Substitutions in a minibinder against a Gallaecimonas acetyltransferase

The target was [ribosomal protein bS18]-alanine N-acetyltransferase from Gallaecimonas.

Target sequence: MTFSTASPADLPALQFIESHQDYPWSETQLASCFGEGYRVRLLWQDNLTVGFSICQRVLDESTLFNICVLPACRGLGFGKLLMDDLIVEARAAGDSAIFLEVRASNSEAIGLYRRMGFEEVGRRKGYYPTVSTREDALVMRFSLDKV

Starting binder: MSEVEEIMNRLVRLFEEYEALPEPSLELIEEMLDLVRELAEKYPKSQPKMLAQIKEDYEELVDLYENGTPEEAMAFLKEFIVWLHRANPPGGYP

A model of the two together, with the target as the first chain:
């Protein structure tokens, strides 16, 4: 397993992986992730891109905006590898915290984040659209402060 | 990039410029306050919850600047900036 930092040339790979999400980002949204403070990471198994993460550093905090693993690759620990990569980079950069927002119904992801040390710090009522209505977002935080 | 995104990015750069200085710069704080005011003016009206929060935070920033310390204003401004970026994911969000 290896990582690489994506460039705009990787947009087709991002679109392919993202298309398997229940609520996929548009091409325009994915293309906008190469601006200031953004970091897009690709996870490779041999010559195959199996997942990605999209994160933005703003000042001394990082936010994970999107994380995706191909359906056939789920349950193999690749989500944790992507999260570990983010945490290593955030710590090396001197970040004080990492934030993420996740659909309240995504129990598997929430479980992973809690096991890794993320804690719920807020909730946004009706933040995410669903098929018929809207769903709450859970705001979670990972502290990198030494004291 | 949108005018809102340009303001958001400029706030980060000015904040970083402020932090790199050996002494507080009231001029940089004022410039960032002007950008937050401009953000409130230009933020999409289709996002009324976000617009209301930005206006409320602008009023708090002004109060901290006028009646508090530069450290208090900058601490609030930092939280505002990081929140602003979190609330505006790539390509816009409601």
């Amino acid at each position: 397993m290896t990582f690489s930092t994506a460039s705009p040339a990787d947009l087709p790979a991002l679109q392919f992986i993202e298309s398997h999400q229940d609520y996929p980002w548009s091409e325009t949204q994915l293309a906008s992730c190469f601006g200031e403070g953004y970091r897009v990471r690709l996870l490779w198994q041999d010559n195959l891109t199996v997942g990605f993460s999209i994160c933005q550093r703003v000042l001394d905090e990082s936010t994970l905006f999107n994380i995706c693993v191909l359906p056939a690759c789920r349950g193999l620990g690749f989500g944790k590898l992507l999260m570990d990569d983010l945490i290593v980079e955030a710590r090396a950069a001197g970040d004080s915290a990492i934030f993420l927002e996740v659909r309240a119904s995504n129990s598997e992801a929430i479980g992973l984040y809690r096991r890794m040390g993320f804690e719920e710090v807020g909730r946004r009522k009706g933040y995410y659209p669903t098929v018929s209505t809207r769903e709450d977002a859970l705001v979670m935080r990972f502290s990198l402060d030494k004291v | 990039m949108s005018e809102v995104e340009e303001i958001m990015n400029r706030l980060v750069r000015l904040f970083e410029e402020y932090e790199a200085l050996p002494e507080p710069s009231l001029e940089l704080i004022e410039e960032m306050l002007d950008l937050v005011r401009e953000l409130a003016e230009k933020y999409p009206k289709s996002q009324p919850k976000m617009l209301a929060q930005i206006k409320e935070d602008y009023e708090e920033l002004v109060d901290l600047y006028e009646n508090g310390t530069p450290e208090e204003a900058m601490a609030f401004l930092k939280e505002f900036i990081v929140w602003l970026h979190r609330a505006n994911p790539p390509g816009g969000y409601p």

Every structure and binding outcome here came from computation, not experiment.

The first mutant was F15E+H85V+R86D; relative to the starting design, predicted binding deteriorated sharply. Binder F15 and H85 had rested on target L59 and V58, while binder R86 formed a salt bridge with target E61. The mutant could not be placed reliably. Acids facing a leucine and a glutamate were plausible liabilities, and the start remained the incumbent.

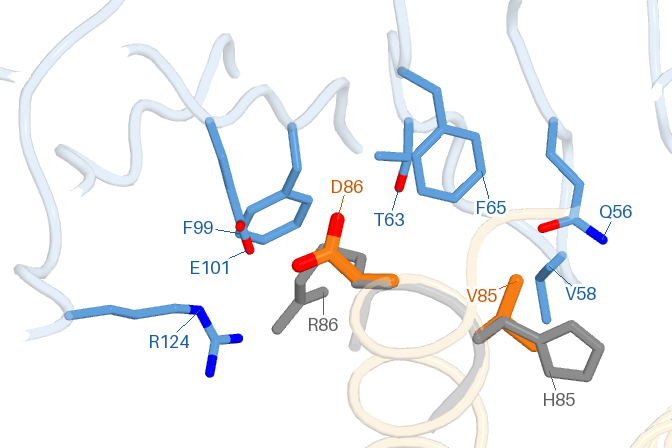
R86D+H85V overlaid on the earlier pose near target V58, T63 and F99, with old side chains gray, new ones orange and target residues blue. Each close-up shows one of several predicted models, with close polar atoms joined by dashes; the text counts only contacts that most of the models share.

With N9H+Y93P, the modelled interaction was essentially undisturbed. Binder position 9 lost a marginal contact with target E36, and loop position 93 released target Y127 and Y128. Neighbouring binder P94 settled against Y128, perhaps compensating. The incumbent stayed.

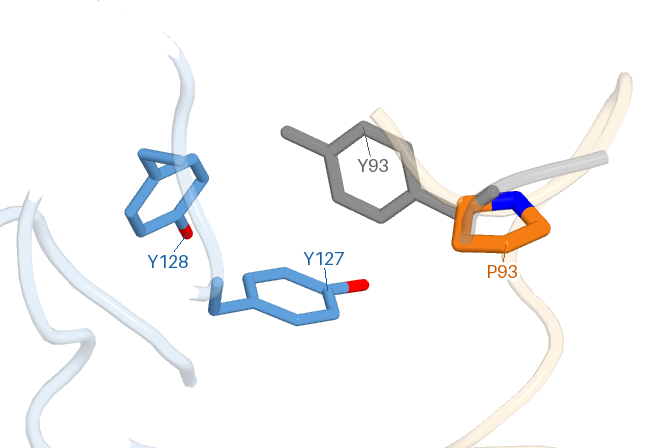
Y93P beside target Y127 and Y128.

L14A+H85F+Y93G was worth a look, because it hardly moved predicted binding. Binder position 14 lay outside the interface, while F85 reached target Q56 as well as V58. Binder G93 traded the tyrosine contacts for a backbone hydrogen bond to target Q29, and binder P94 again met target Y128. Gains and losses may have cancelled; nothing was kept.

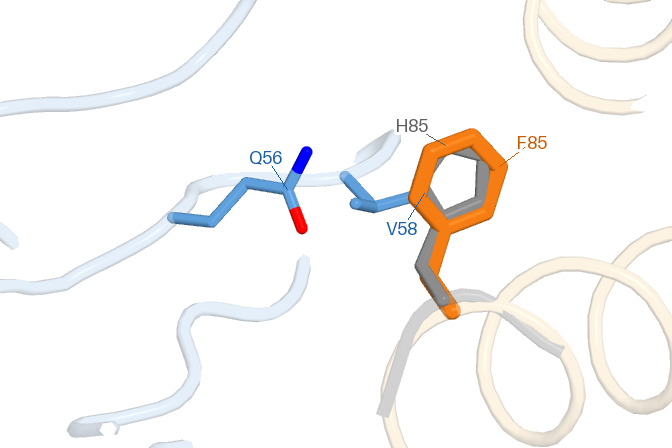
H85F beside target Q56 and V58.

Next came N9A+K78I; relative to the incumbent, predicted binding deteriorated greatly, and the pair was dropped. Binder N9 had only grazed target E36, but K78, on helix 4, had lain against target L59 and paired with D60. Removing that charge seemed the likelier cause, though no trustworthy pose emerged to support this.

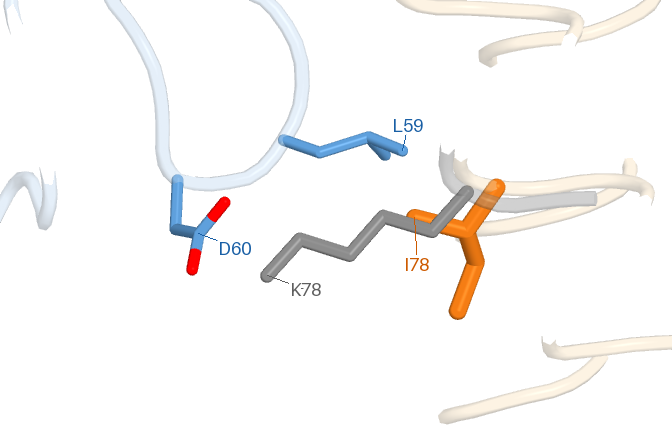
K78I beside target L59 and D60.

Due to R86M+G91Y, the computed interaction was undermined. Binder M86 touched target F99 and V139 but could not reproduce arginine's salt bridge to E61. In the binder loop, Y91 met target W25, and its backbone hydrogen bond moved from target S32 to Q29. The pose shifted too. The new nonpolar contacts apparently did not repay these disturbances, and the incumbent stood.

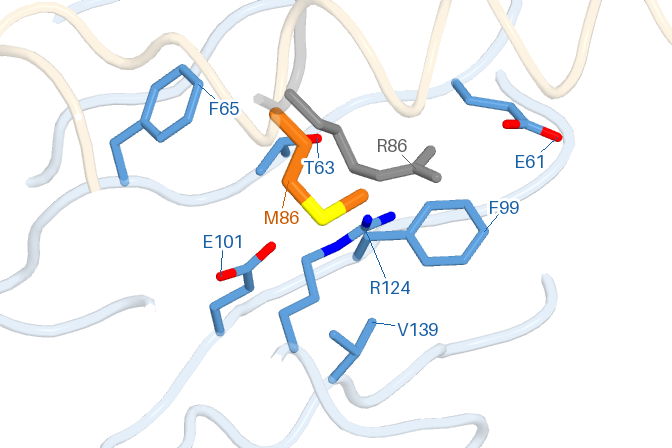
R86M among target E61, F99 and V139.

I81V+P89T merited a look, because it impaired predicted binding. Binder V81 still touched target L59, and binder T89 still touched target F65, but binder V82, R86 and P90 lost contact with target L59, F99 and F65, respectively. A shorter side chain or a more flexible loop may have loosened the surrounding fit. Neither substitution was kept.

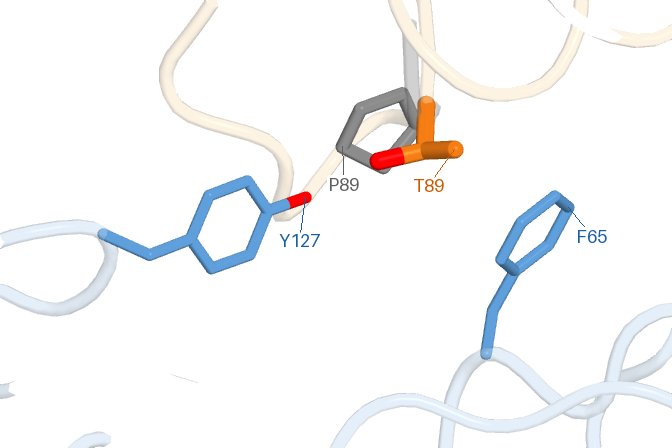
P89T beside target F65 and Y127.

For F15Y+Y93P, predicted binding improved, and this mutant became the incumbent. Binder Y15, on helix 1, kept an aromatic ring against target L59. Binder P93 only brushed target Y127, but P94 gained packing against target Y128 and a backbone hydrogen bond to R134. Proline may have helped position the tail, although Y93P had made little difference alongside N9H, so the credit belonged to the pair.

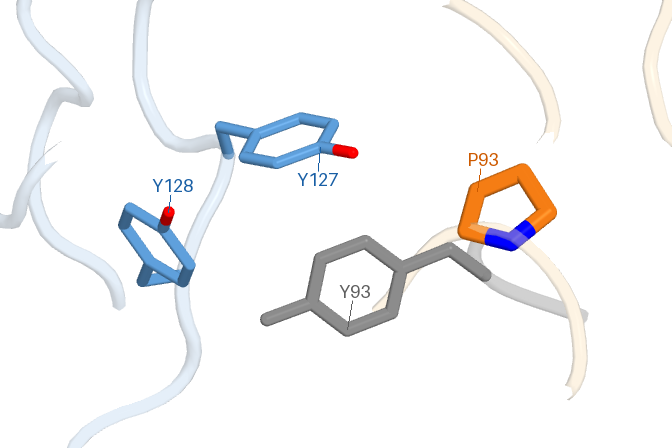
Y93P near target Y127 and Y128.

Due to Y15F+V82K, the modelled interaction was strongly reinforced. Binder position 15 returned to phenylalanine, still against target L59. On helix 4, K82 preserved valine's packing against target L59 and E61 and added salt bridges to D60 and E61. Lysine's hydrocarbon stem and charged tip plausibly suited this leucine beside two acids, though V82K was never tested alone. Both substitutions were carried forward.

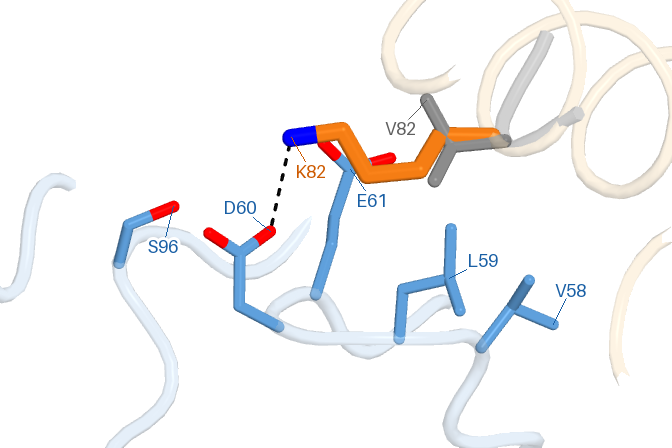
V82K facing target L59, D60 and E61.

K82Q+H85F+R86F deserved a look, because it severely impaired predicted binding. Binder Q82 hydrogen-bonded to target D60 and the V58 backbone, binder F85 reached target Q56, and binder F86 lay against target T63, F99, E101 and V139. However, the salt bridges from positions 82 and 86 were gone, suggesting that neutral contacts could not replace charge pairing here. The incumbent held.

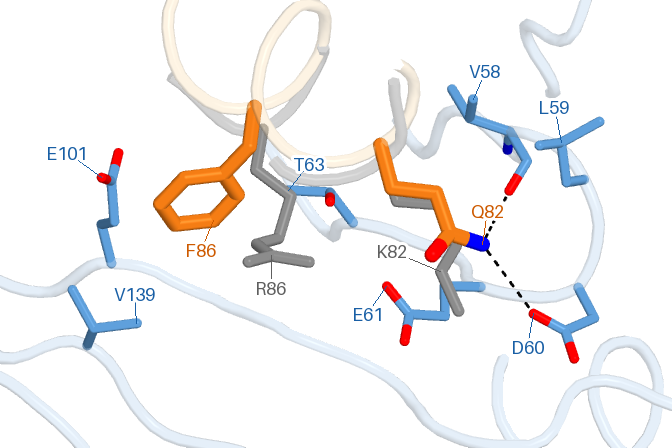
K82Q+R86F near target D60, E61 and T63.

The next entry was E5Q+K55E+A87S; relative to the incumbent, predicted binding improved, and all three were kept. Binder A87 had only skimmed target R124 and Y127, whereas serine hydrogen-bonded to R124, and adjacent binder R86 gained contact with target T63. Binder positions 5 and 55 made no stable target contact. The small hydroxyl offered the most direct explanation, but its contribution was not isolated.

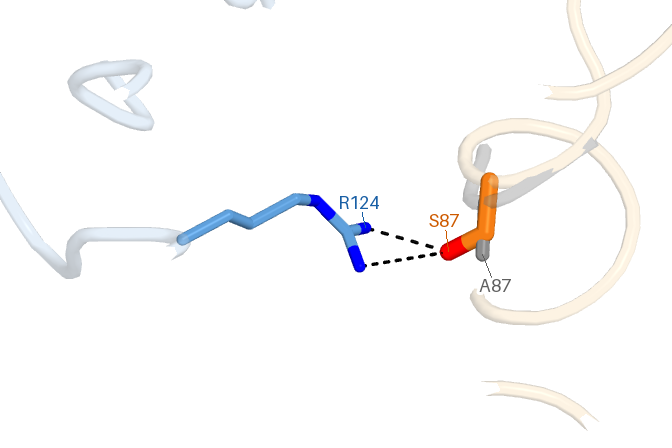
A87S beside target R124.

Due to R13Y+P90L, the computed interaction was badly undermined, and the mutant was discarded. Binder position 13 lost its salt bridge to target E36. Binder P90 had nestled among target W25, C33, Y38 and F65, with a backbone hydrogen bond to Q29; leucine touched only S32. The hydrogen bonds from binder S87 and P94 also disappeared, suggesting that proline's compact ring had anchored the surrounding segment.

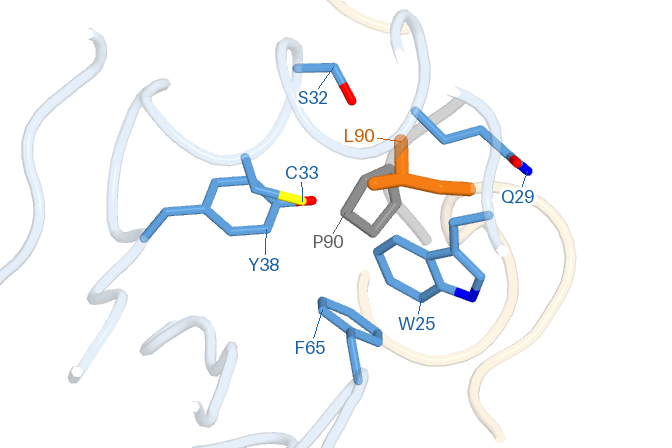
P90L near target W25, S32, Y38 and F65.

F15H+R86S+P94R was worth noting, because it greatly impaired predicted binding. Binder H15 stayed on target L59, but binder S86 lost the salt bridge to target E61 and the packing against F99. Binder R94 left target Y127, Y128 and R134 for a salt bridge with E18 and hydrogen bonds to Y23, N66 and N106. The relocated tail apparently could not offset the losses, and nothing was retained.

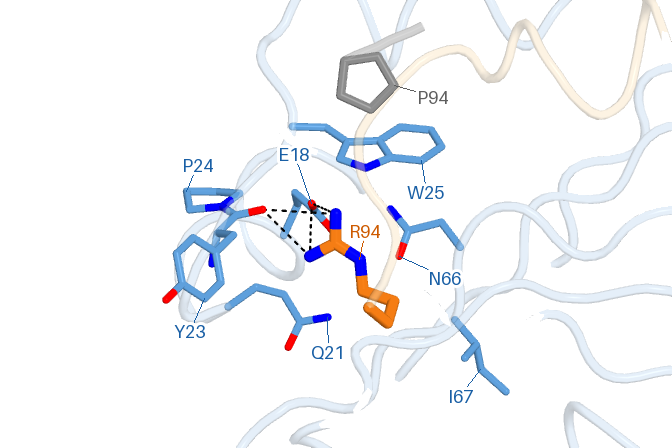
P94R near target E18, Y23 and N66, with the old binder overlaid on the new pose.

For N9D+K49T+R86H, predicted binding fell far below that of the incumbent, which stayed. Binder H86 still touched target T63 and F99, but histidine, shorter than arginine and mostly neutral, made no salt bridge to E61. That loss was a plausible cause, although binder position 49 also lost a hydrogen bond to the target K125 backbone, and position 9 its faint contact with target E36.

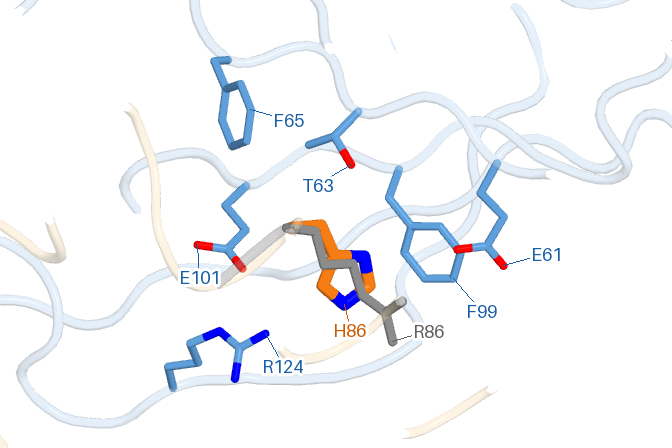
R86H among target E61, T63 and F99.

With R13H+K78R, the modelled interaction was largely undisturbed. Binder H13 replaced the salt bridge to target E36 with a hydrogen bond and packing, while binder R78 maintained the salt bridge to target D60. Both acids kept a partner, which probably explained the tolerance. Neither substitution was adopted.

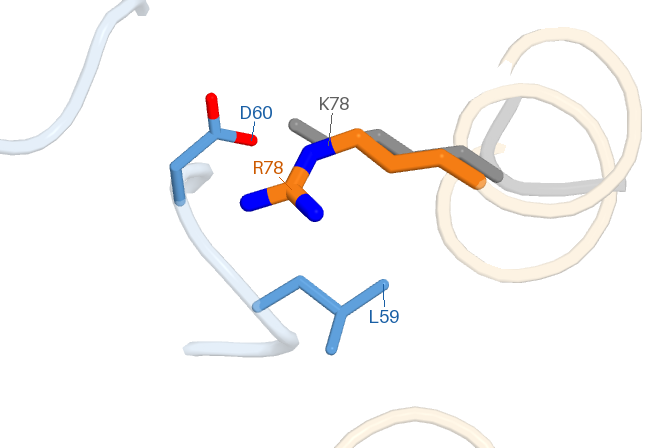
K78R beside target L59 and D60.

L61F+S87E+P93K merited attention, because it impaired predicted binding. Binder E87 formed a salt bridge with target R124, binder K93 leaned on target Y127, and binder position 61 remained outside the interface. Meanwhile, binder R86 lost contact with target T63, and binder P90 its hydrogen bond to target Q29. The local gains may have unsettled these neighbours, so the incumbent's fit seemed preferable, and it remained.

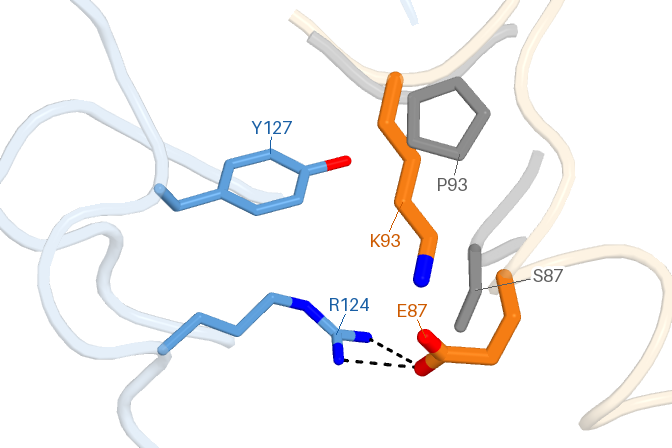
S87E+P93K beside target R124 and Y127.

For N9W+P90S, predicted binding deteriorated steeply, and the incumbent was retained. Binder W9 spread across target E36, Q56 and V58, but binder S90 gave up the aromatic pocket for a hydrogen bond to target Q56. Binder S87 also lost its bond to target R124. As with leucine at position 90, losing proline's fit seemed the likeliest cause.

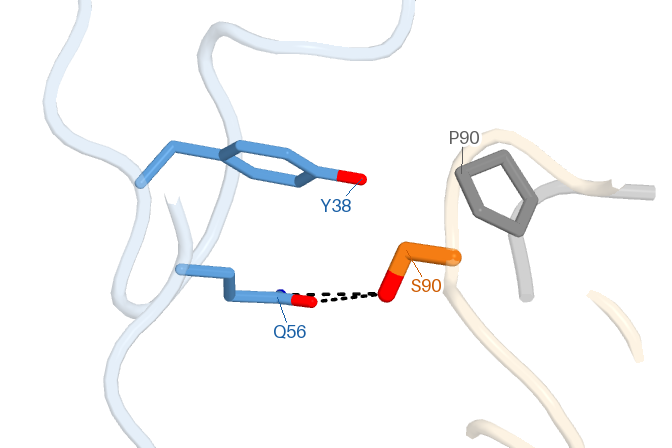
P90S near target Y38 and Q56, with the old binder overlaid on the new pose.

The best design overall carried E5Q+K55E+V82K+A87S+Y93P. It had a confidently modelled interface and was predicted to bind far better than the start.

Final binder: MSEVQEIMNRLVRLFEEYEALPEPSLELIEEMLDLVRELAEKYPKSQPKMLAQIEEDYEELVDLYENGTPEEAMAFLKEFIKWLHRSNPPGGPP

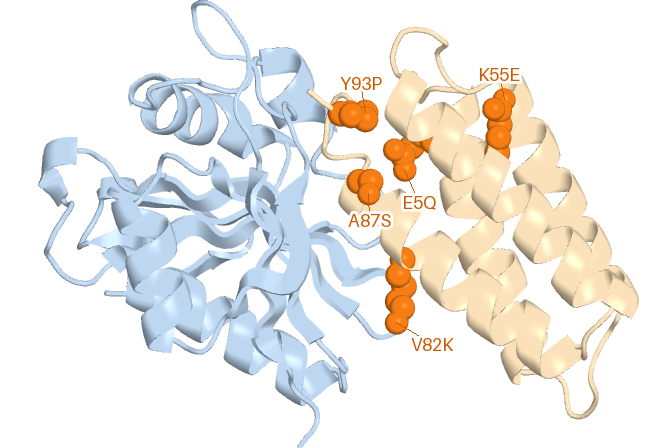
The final complex, with the target pale blue, the binder pale orange and side chains differing from the start as orange spheres.

The predictions favored long, positively charged side chains on binder helix 4 facing target D60 and E61: lysine or arginine at 78, lysine at 82 and arginine at 86. They also favored binder P90 in the pocket of target W25, C33, Y38 and F65, with binder P89 alongside. Supporting contacts came from an aromatic residue at binder 15 and isoleucine at 81 against target L59, arginine or histidine at 13 facing target E36, serine at 87 facing target R124, and binder P94 against target Y127 and Y128.

Because substitutions always came in groups, these assignments remained inferences. The changes to avoid, on the computed evidence, were replacing binder R86 or P90 and removing the positive charge at 78 or 82. Every mutant that did so was predicted to bind more weakly, even when it gained packing or hydrogen bonds elsewhere.